# Mutating a minibinder against a thermonuclease family protein

Target, a thermonuclease family protein from Sphingorhabdus soli: MLAASLVACAAVSPTTRDREPLSACSVTDGDTLRCQDERVRLLGIDAPEMPGHCRQDRTCVEGDPLESKLALEQAIAQKRLTIERVAKDRYGRTLALVFADKQDVSCILLAGGYAVYVERWDNGRRIHNDCPAAAQ

Starting minibinder, 77 residues: GRNAGLSVEEVIELFERTRFNDPNFQYFARNFPVTRRNLRALTRRFLRARGLSAHERYLDEIVDELLPRVRREFQGQ

Predicted complex (target, then binder):
């Protein structure tokens, strides 16, 4: 009888492009989730802001911020989530791609008009490569 | 230019040829509510991205024509 079931699987690279399981998520707003203790910021997109939070020296994303939040909630609801982590920002948020049943949720938000594409934030053009038509 | 060389109907057809064939738009339109508000926001960004900002004066006309087409094509209406 061999009890050698403890195979070392510590070889996972922290910067791999592999999609890792993600769970216990709640939506903060149209481009941000909190999954357990991890703040996840969707790479390369920007969601609408609440009325009155767009100061005159900023470009405001058109749309209802509550609709964008609800759209992200719907996109991930009762779905198997995976994440591709790309970087950390200066605030400790994980910049990432999130997939719900293999669908890139940022692509869904962009295609539905719930968020806008921001090319300079799209590290490695990952969003553009996933959905070139929506990421314009 | 005011017209940018396209009629309102030609803009609508351009939206259909590009967005209705985009798998992400198809997934959105099949699985999410398509409201006038979110289609309007999407359409406005579509116009701006393609150099058709002059057509924003016709945005509501464009959206009013597109909304039933999206619902018919993707939502069985």
């Amino acid at each position: 009888m061999l009890a050698a079931s403890l195979v070392a699987c510590a070889a996972v690279s922290p910067t791999t492009r592999d999609r890792e399981p993600l769970s216990a998520c709640s939506v903060t707003d149209g481009d941000t989730l909190r999954c357990q203790d991890e703040r996840v910021r969707l790479l390369g997109i920007d969601a609408p802001e609440m009325p009155g939070h767009c100061r005159q020296d900023r470009t405001c994303v058109e749309g209802d911020p509550l609709e964008s939040k609800l759209a992200l909630e719907q996109a991930i609801a009762q779905k198997r989530l995976t994440i591709e982590r790309v970087a950390k920002d200066r605030y400790g948020r994980t910049l990432a791609l999130v997939f719900a049943d293999k669908q890139d949720v940022s692509c869904i938000l962009l295609a539905g008009g719930y968020a806008v594409y921001v090319e300079r934030w799209d590290n490695g053009r990952r969003i553009h490569n996933d959905c070139p038509a929506a990421a314009q | 230019g005011r017209n940018a060389g396209l009629s309102v109907e030609e803009v609508i057809e351009l939206f259909e040829r590009t967005r209705f064939n985009d798998p992400n738009f198809q997934y959105f339109a099949r699985n999410f509510p398509v409201t006038r508000r979110n289609l309007r926001a999407l359409t406005r960004r579509f116009l701006r991205a393609r150099g058709l900002s002059a057509h924003e004066r016709y945005l509501d006309e464009i959206v009013d024509e597109l909304l039933p087409r999206v619902r018919r094509e993707f939502q069985g209406q």

The site centered on the target's helical residues C107, I108 and A111 and the adjoining G112–V116 segment. It was flanked by target D64, E67 and A71–K79 on one side and C131–Q136 on the other. The binder met it with the end of helix 1, helices 2 and 3, and the loops between them. Nothing was measured in an assay; all structures and effects on binding were predicted by a model.

Each mutant was made from the current lead, initially the starting design, and compared with it.

## R45L

R45L was predicted to be highly unfavorable for binding. In binder helix 3, R45 had hydrogen-bonded to the backbone of target E62 and G113 and lain against V116. The mutant could not be placed reliably on the target, plausibly because leucine is shorter and cannot donate side-chain hydrogen bonds.

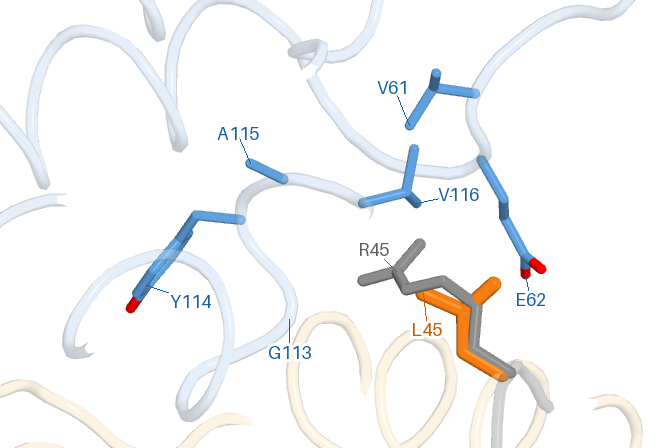
R45L overlaid on the earlier pose, with the old side chain gray, the new one orange, and target residues including E62, G113 and V116 blue. The close-ups each come from a single predicted structure, whose polar contacts are dashed; the description keeps to bonds found in a majority of the models.

## R19I/Y27W

Against the current lead, R19I/Y27W lost heavily on predicted affinity. R19, in binder helix 1, had hydrogen-bonded to the backbone of target A133. Y27, in helix 2, had bonded to target K79 and rested against Q103 and I108. Both mutations removed the bonding groups, but no dependable complex emerged and their effects could not be separated.

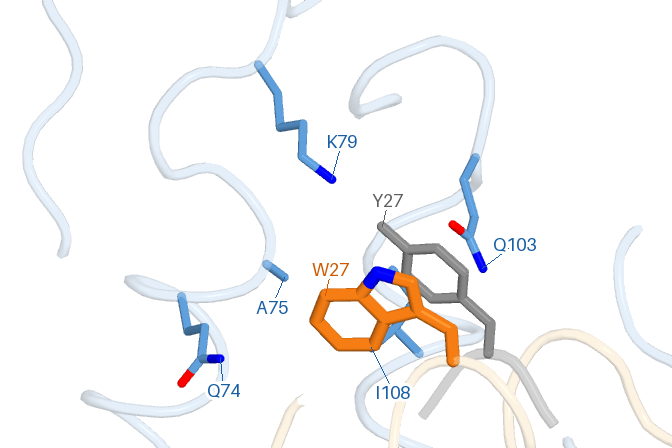
Y27W with target K79, Q103 and I108.

## R19E

With R19E alone, predicted binding went down sharply, and the binder's position became uncertain. Glutamate cannot donate arginine's hydrogen bond to the target A133 backbone, and its negative charge may be unwelcome beside backbone carbonyls.

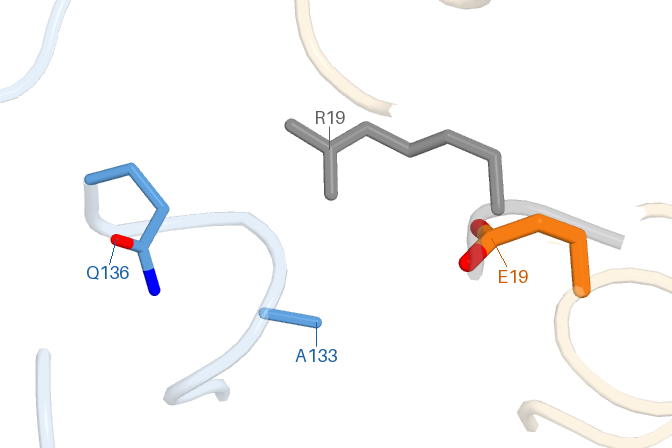
R19E with target A133 and Q136.

## Y27N

The Y27N mutant performed worse than the current lead in the model. Asparagine hydrogen-bonded to target Q103 and still met I108, but lost the bond to K79. Binder R45 also lost its bonds to target E62 and G113. The small amide probably covered this surface less well than the ring.

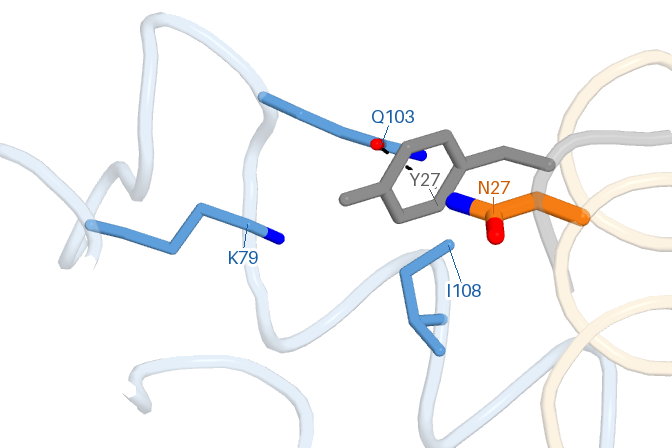
Y27N with target K79, Q103 and I108.

## N24Y

Modelling N24Y suggested better binding to the target. In binder helix 2, N24 had contacted only target C107. Tyrosine spread across Q103, D104, C107, I108 and C131, and hydrogen-bonded to Q103 and the D104 backbone. A ring with a polar tip appeared to suit this partly nonpolar patch, outweighing the lost bond from binder R45 to target E62. The mutant became the current lead.

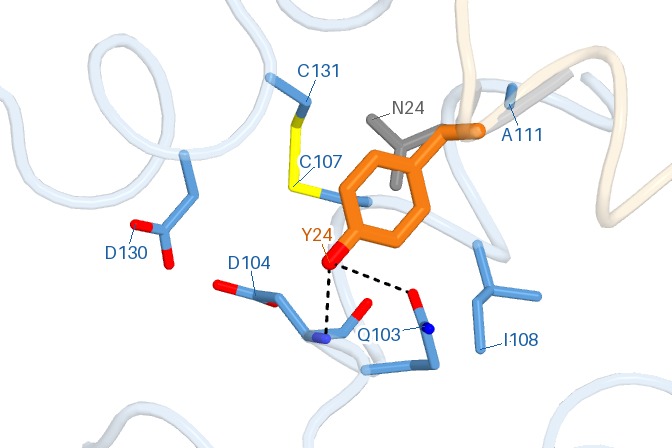
N24Y with target Q103, D104, C107, I108 and C131.

## F32Y

F32Y was predicted to be roughly neutral for binding. F32, in the binder loop after helix 2, had lain against target A71, Q74, A75, I108 and Y114. Tyrosine kept most of this contact and added hydrogen bonds to the backbone of A71 and A75, which perhaps only repaid the cost of removing its hydroxyl from water. F32 was retained.

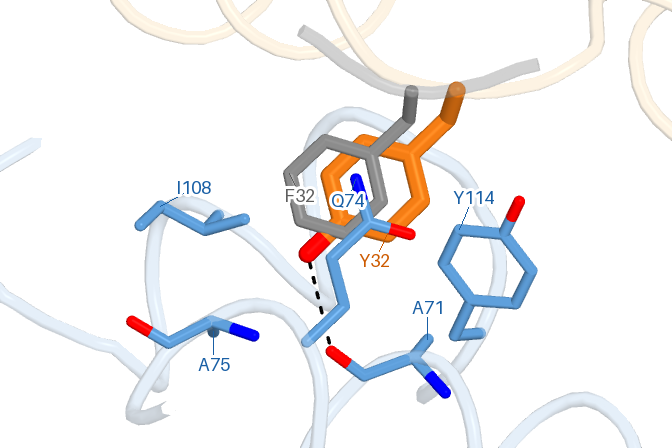
F32Y with target A71, Q74, A75, I108 and Y114.

## F28N

On predicted affinity, F28N lost to the current lead by a wide margin. The F28 ring, in binder helix 2, had covered target A111, G112 and Y114. Alanine and glycine offer a shallow surface that a short, polar asparagine probably could not fill, and the model found no convincing arrangement for the complex.

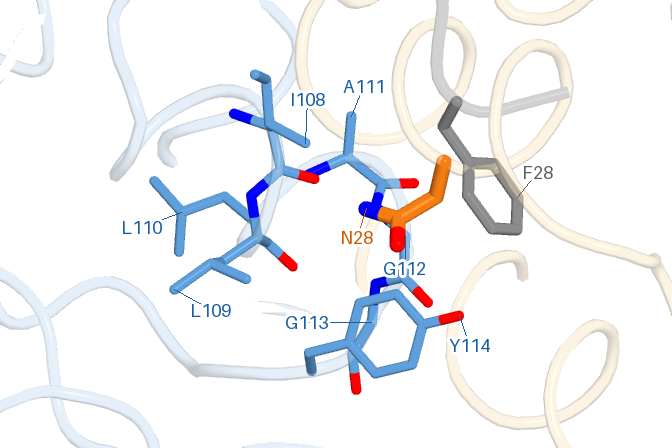
F28N overlaid on the earlier pose, with target A111, G112 and Y114.

## F28L/R45F

When F28L and R45F were combined, predicted binding fell steeply and no trustworthy complex was obtained. The binder gave up both the ring over target G112 and Y114 and the arginine bonded to the G113 backbone. Given R45L, losing the arginine may have sufficed, so leucine at position 28 could not be judged.

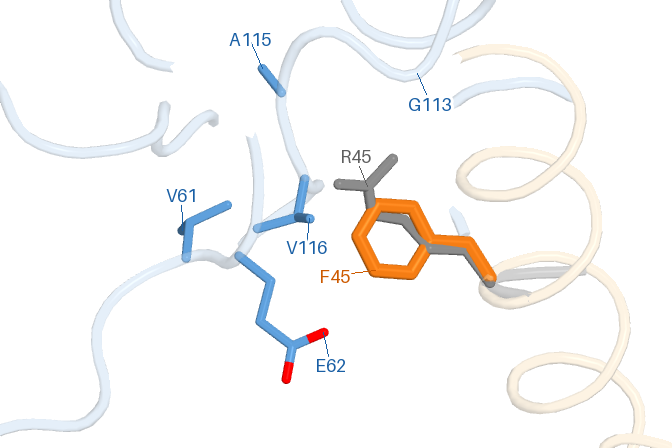
R45F overlaid on the earlier pose, with target G113 and V116.

## D22E/L42E

D22E/L42E performed far worse than the current lead in the model, with no well-defined binding mode. Binder loop residue D22 had touched target A133, while L42, in helix 3, had lain against A111 and G113. Burying a charge on that uncharged surface was a likely cost, although neither mutation was tested alone.

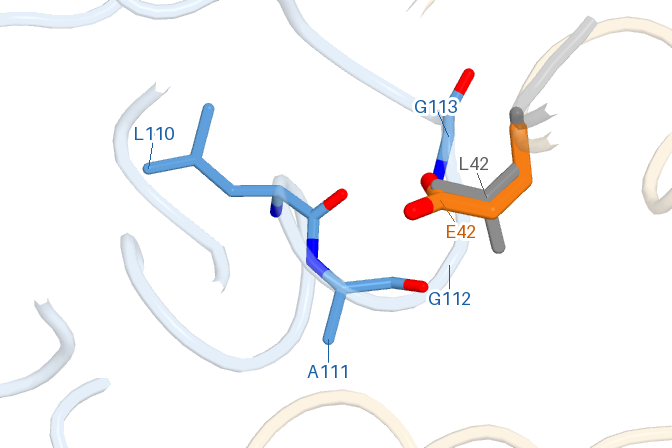
L42E overlaid on the earlier pose, with target A111 and G113.

## F28N/N38W

Modelling F28N/N38W suggested much poorer binding, and the binder could not be positioned with confidence. Besides removing the F28 ring, the pair put a bulky indole in place of binder N38, which had hydrogen-bonded to target Y114 from helix 3. F28N had been similarly damaging alone, so little could be concluded about tryptophan.

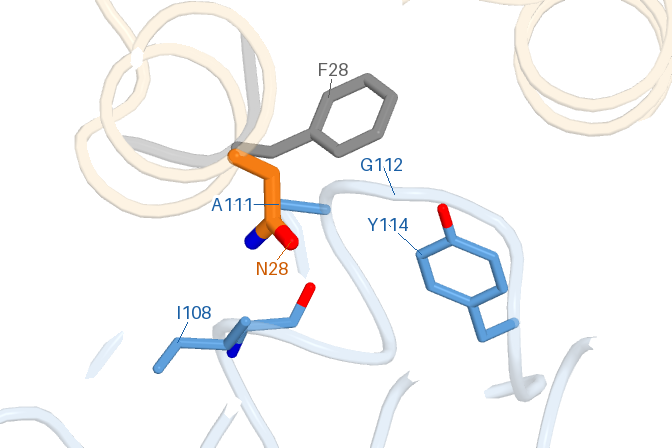
F28N from the double mutant overlaid on the earlier pose, with target A111, G112 and Y114.

## R19Y

R19Y was predicted to be favorable for binding. Arginine had hydrogen-bonded to the target A133 backbone and to Q136, whereas tyrosine only grazed A133 and A134. Elsewhere, binder N38 and R45 gained bonds to the backbone of target G112 and A115, respectively, while Y27 lost its bond to target K79.

The local contacts did not explain the gain, which may have reflected a small shift of the binder. Arginine's bonds were evidently dispensable, making charge a likelier explanation for R19E. This mutant became the current lead.

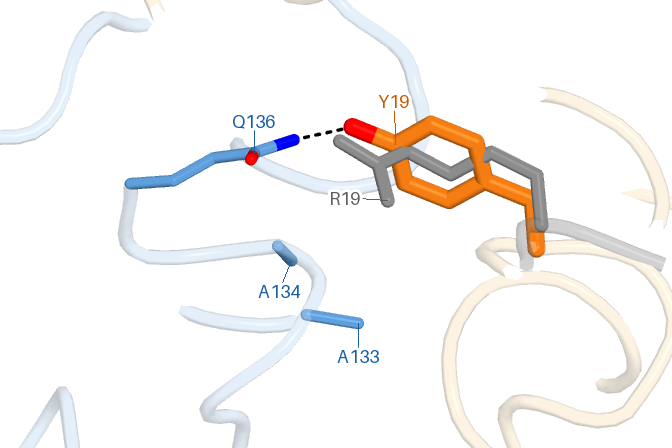
R19Y with target A133, A134 and Q136.

## N38P/R44I

Against the current lead, N38P/R44I won on predicted affinity. Proline gave up asparagine's hydrogen bonds to target G112 and Y114 and sat against G113 and Y114. In the same binder helix, I44 lost arginine's salt bridge to target E62 and made no lasting contact. Proline often suits the first turn of a helix and may have stiffened this one, but this comparison could not assign the credit. Both mutations were carried forward.

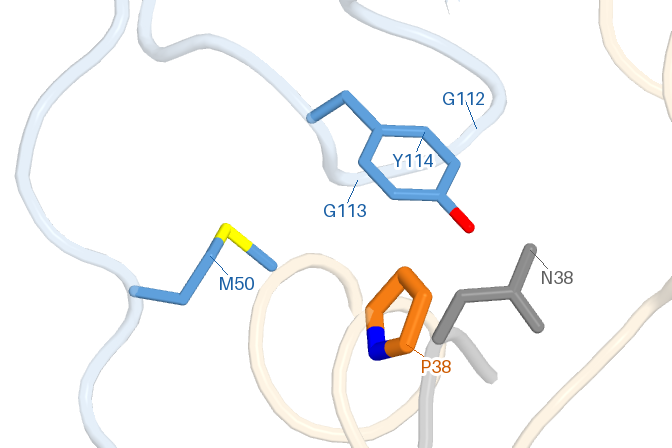
N38P with target G112, G113 and Y114.

## T35R

With T35R, predicted binding stayed about the same. Binder loop residue T35 had only brushed target Y114, and arginine found no consistent partner, suggesting that the position contributed little. T35 was retained.

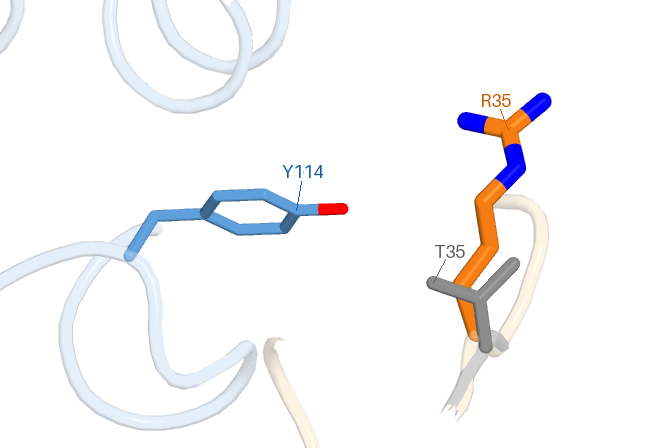
T35R with target Y114.

## Y24L/R50Y

The Y24L/R50Y mutant performed far worse than the current lead in the model. Leucine touched target C107, A111 and C131 but lost tyrosine's hydrogen bonds to Q103 and D104 and its contact with I108. In binder helix 3, R50 had only skimmed target Q136, and Y50 made no persistent contact. Binder R45 also lost a bond to the target A134 backbone. The contacts pointed to Y24L as the larger cost, though it was not isolated.

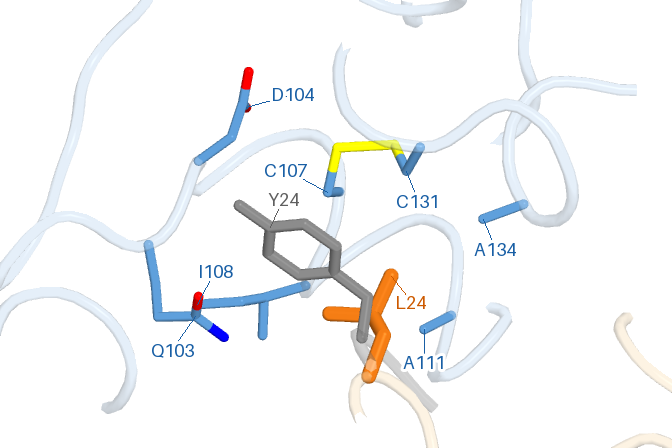
Y24L with target Q103, D104, C107, A111 and C131.

## D22H/P33A

Modelling D22H/P33A suggested poorer binding. Histidine kept the contact with target A133, reached C131 and hydrogen-bonded to the A134 backbone. However, A33 lost proline's light touch on target Q74, and binder Y24 lost its bond to target Q103. That lost bond or a more flexible binder loop may have outweighed the new contacts.

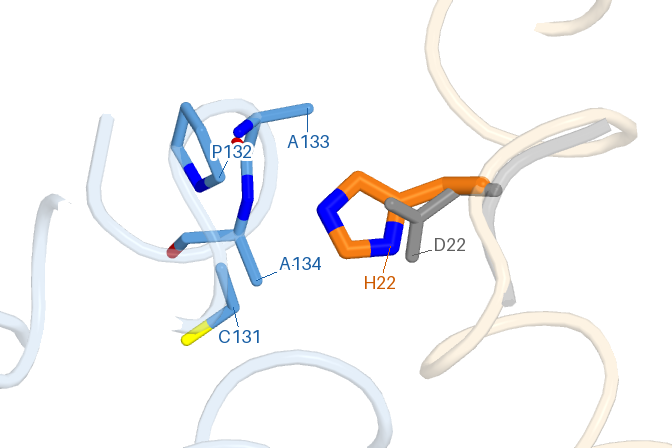
D22H with target C131, A133 and A134.

## F28Q

F28Q was predicted to be unfavorable for binding. Glutamine met target I108, A111 and G112 and hydrogen-bonded to the I108 backbone, but lost the ring's contact with Y114. Binder F32 also parted from target A75 and I108. As with F28N, an amide seemed a poor substitute for the ring, which may also have supported F32.

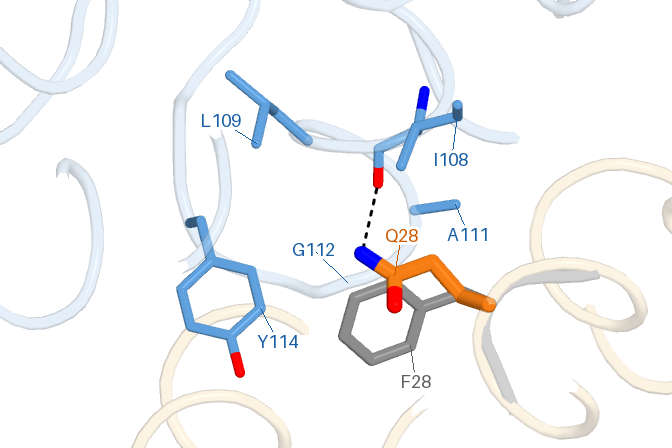
F28Q with target I108, A111, G112 and Y114.

## P38Q

P38Q lost heavily to the current lead on predicted affinity. Glutamine kept proline's contact with target Y114 but not with G113, and binder Y24 and Y27 lost interactions with target Q103. The longer, flexible side chain may have disturbed the binder's seating well beyond this position.

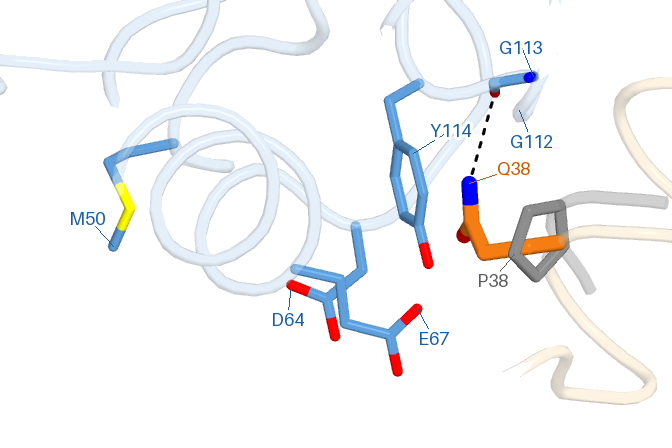
P38Q with target G112, G113 and Y114.

## P38N

When P38N restored the original residue, predicted binding went down. Asparagine regained its hydrogen bonds to target G112 and Y114 but lost the G113 contact, and binder R45 lost its bond to target A134. Because I44 remained, this mutant isolated a benefit from proline, whose compact, rigid ring apparently mattered more than those bonds.

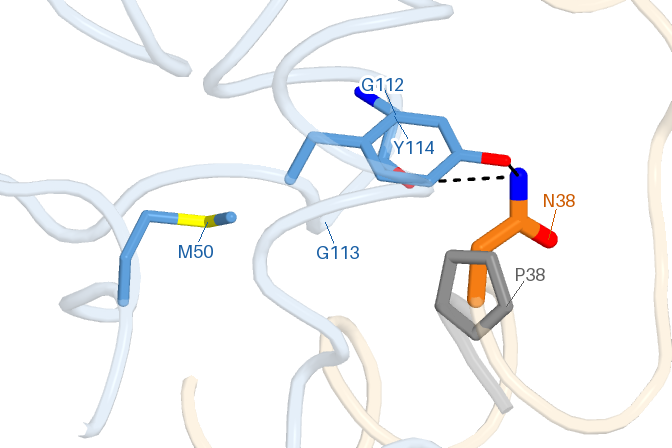
P38N with target G112, G113 and Y114.

## F32L

The F32L mutant performed worse than the current lead in the model. Phenylalanine had lain against target Q74, A75 and I108, whereas leucine met A71 and I108. Binder P38 also lost contact with target G113. Together with F32Y, this suggested that the patch needed an aromatic ring's breadth as well as nonpolar character.

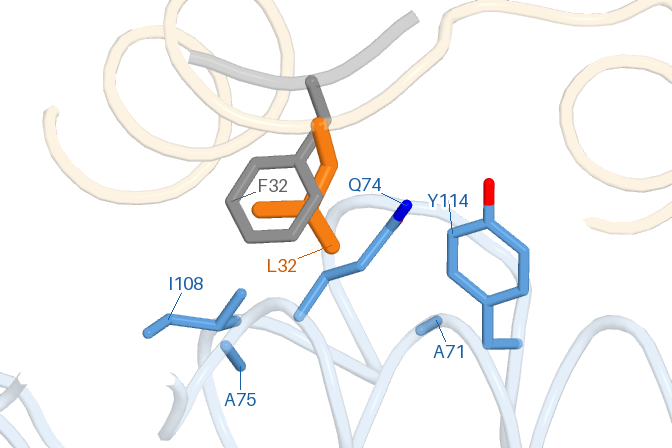
F32L with target A71, Q74, A75 and I108.

## What the predictions favor

The best design carried R19Y/N24Y/N38P/R44I. It was predicted to bind far better than the starting design, with a confidently modelled interface.

Final sequence: GRNAGLSVEEVIELFERTYFNDPYFQYFARNFPVTRRPLRALTIRFLRARGLSAHERYLDEIVDELLPRVRREFQGQ

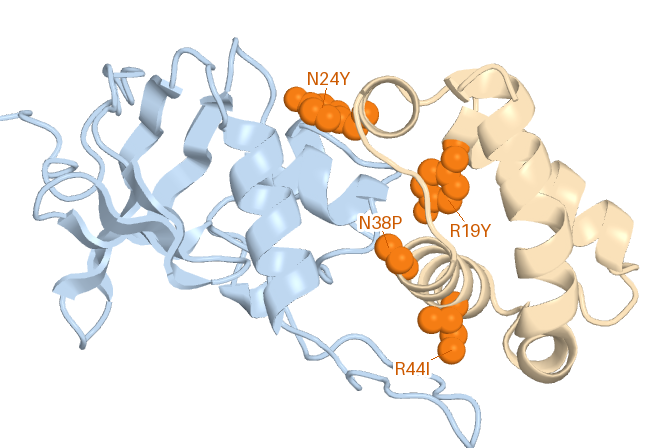
The final complex, with the target pale blue, the binder pale orange and the mutated side chains as orange spheres.

The predictions favor an aromatic face on binder helix 2 and the following loop. Y24 covers the target's C107 patch and bonds to Q103 and D104, while Y27 lies against target Q103 and I108. Binder F28 covers target G112 and Y114, and position 32 suits phenylalanine or tyrosine against target Q74 and I108.

In binder helix 3, they favor proline at 38, against target G113 and Y114, and arginine at 45, which in the final design bonded to the backbone of target L110, A115 and A134. Binder R37 formed a salt bridge with target E67 but was never varied. Tyrosine is preferred at binder position 19, for unclear reasons, and the separate value of I44 is unknown.

The predictions argue against amides at binder positions 27, 28 and 38, leucine at 32, nonpolar replacements for R45, and acidic residues at 19 and possibly 42. Overall, this target appears to reward close, broad coverage of its shallow surface, and a new hydrogen bond is unlikely to compensate for giving that up.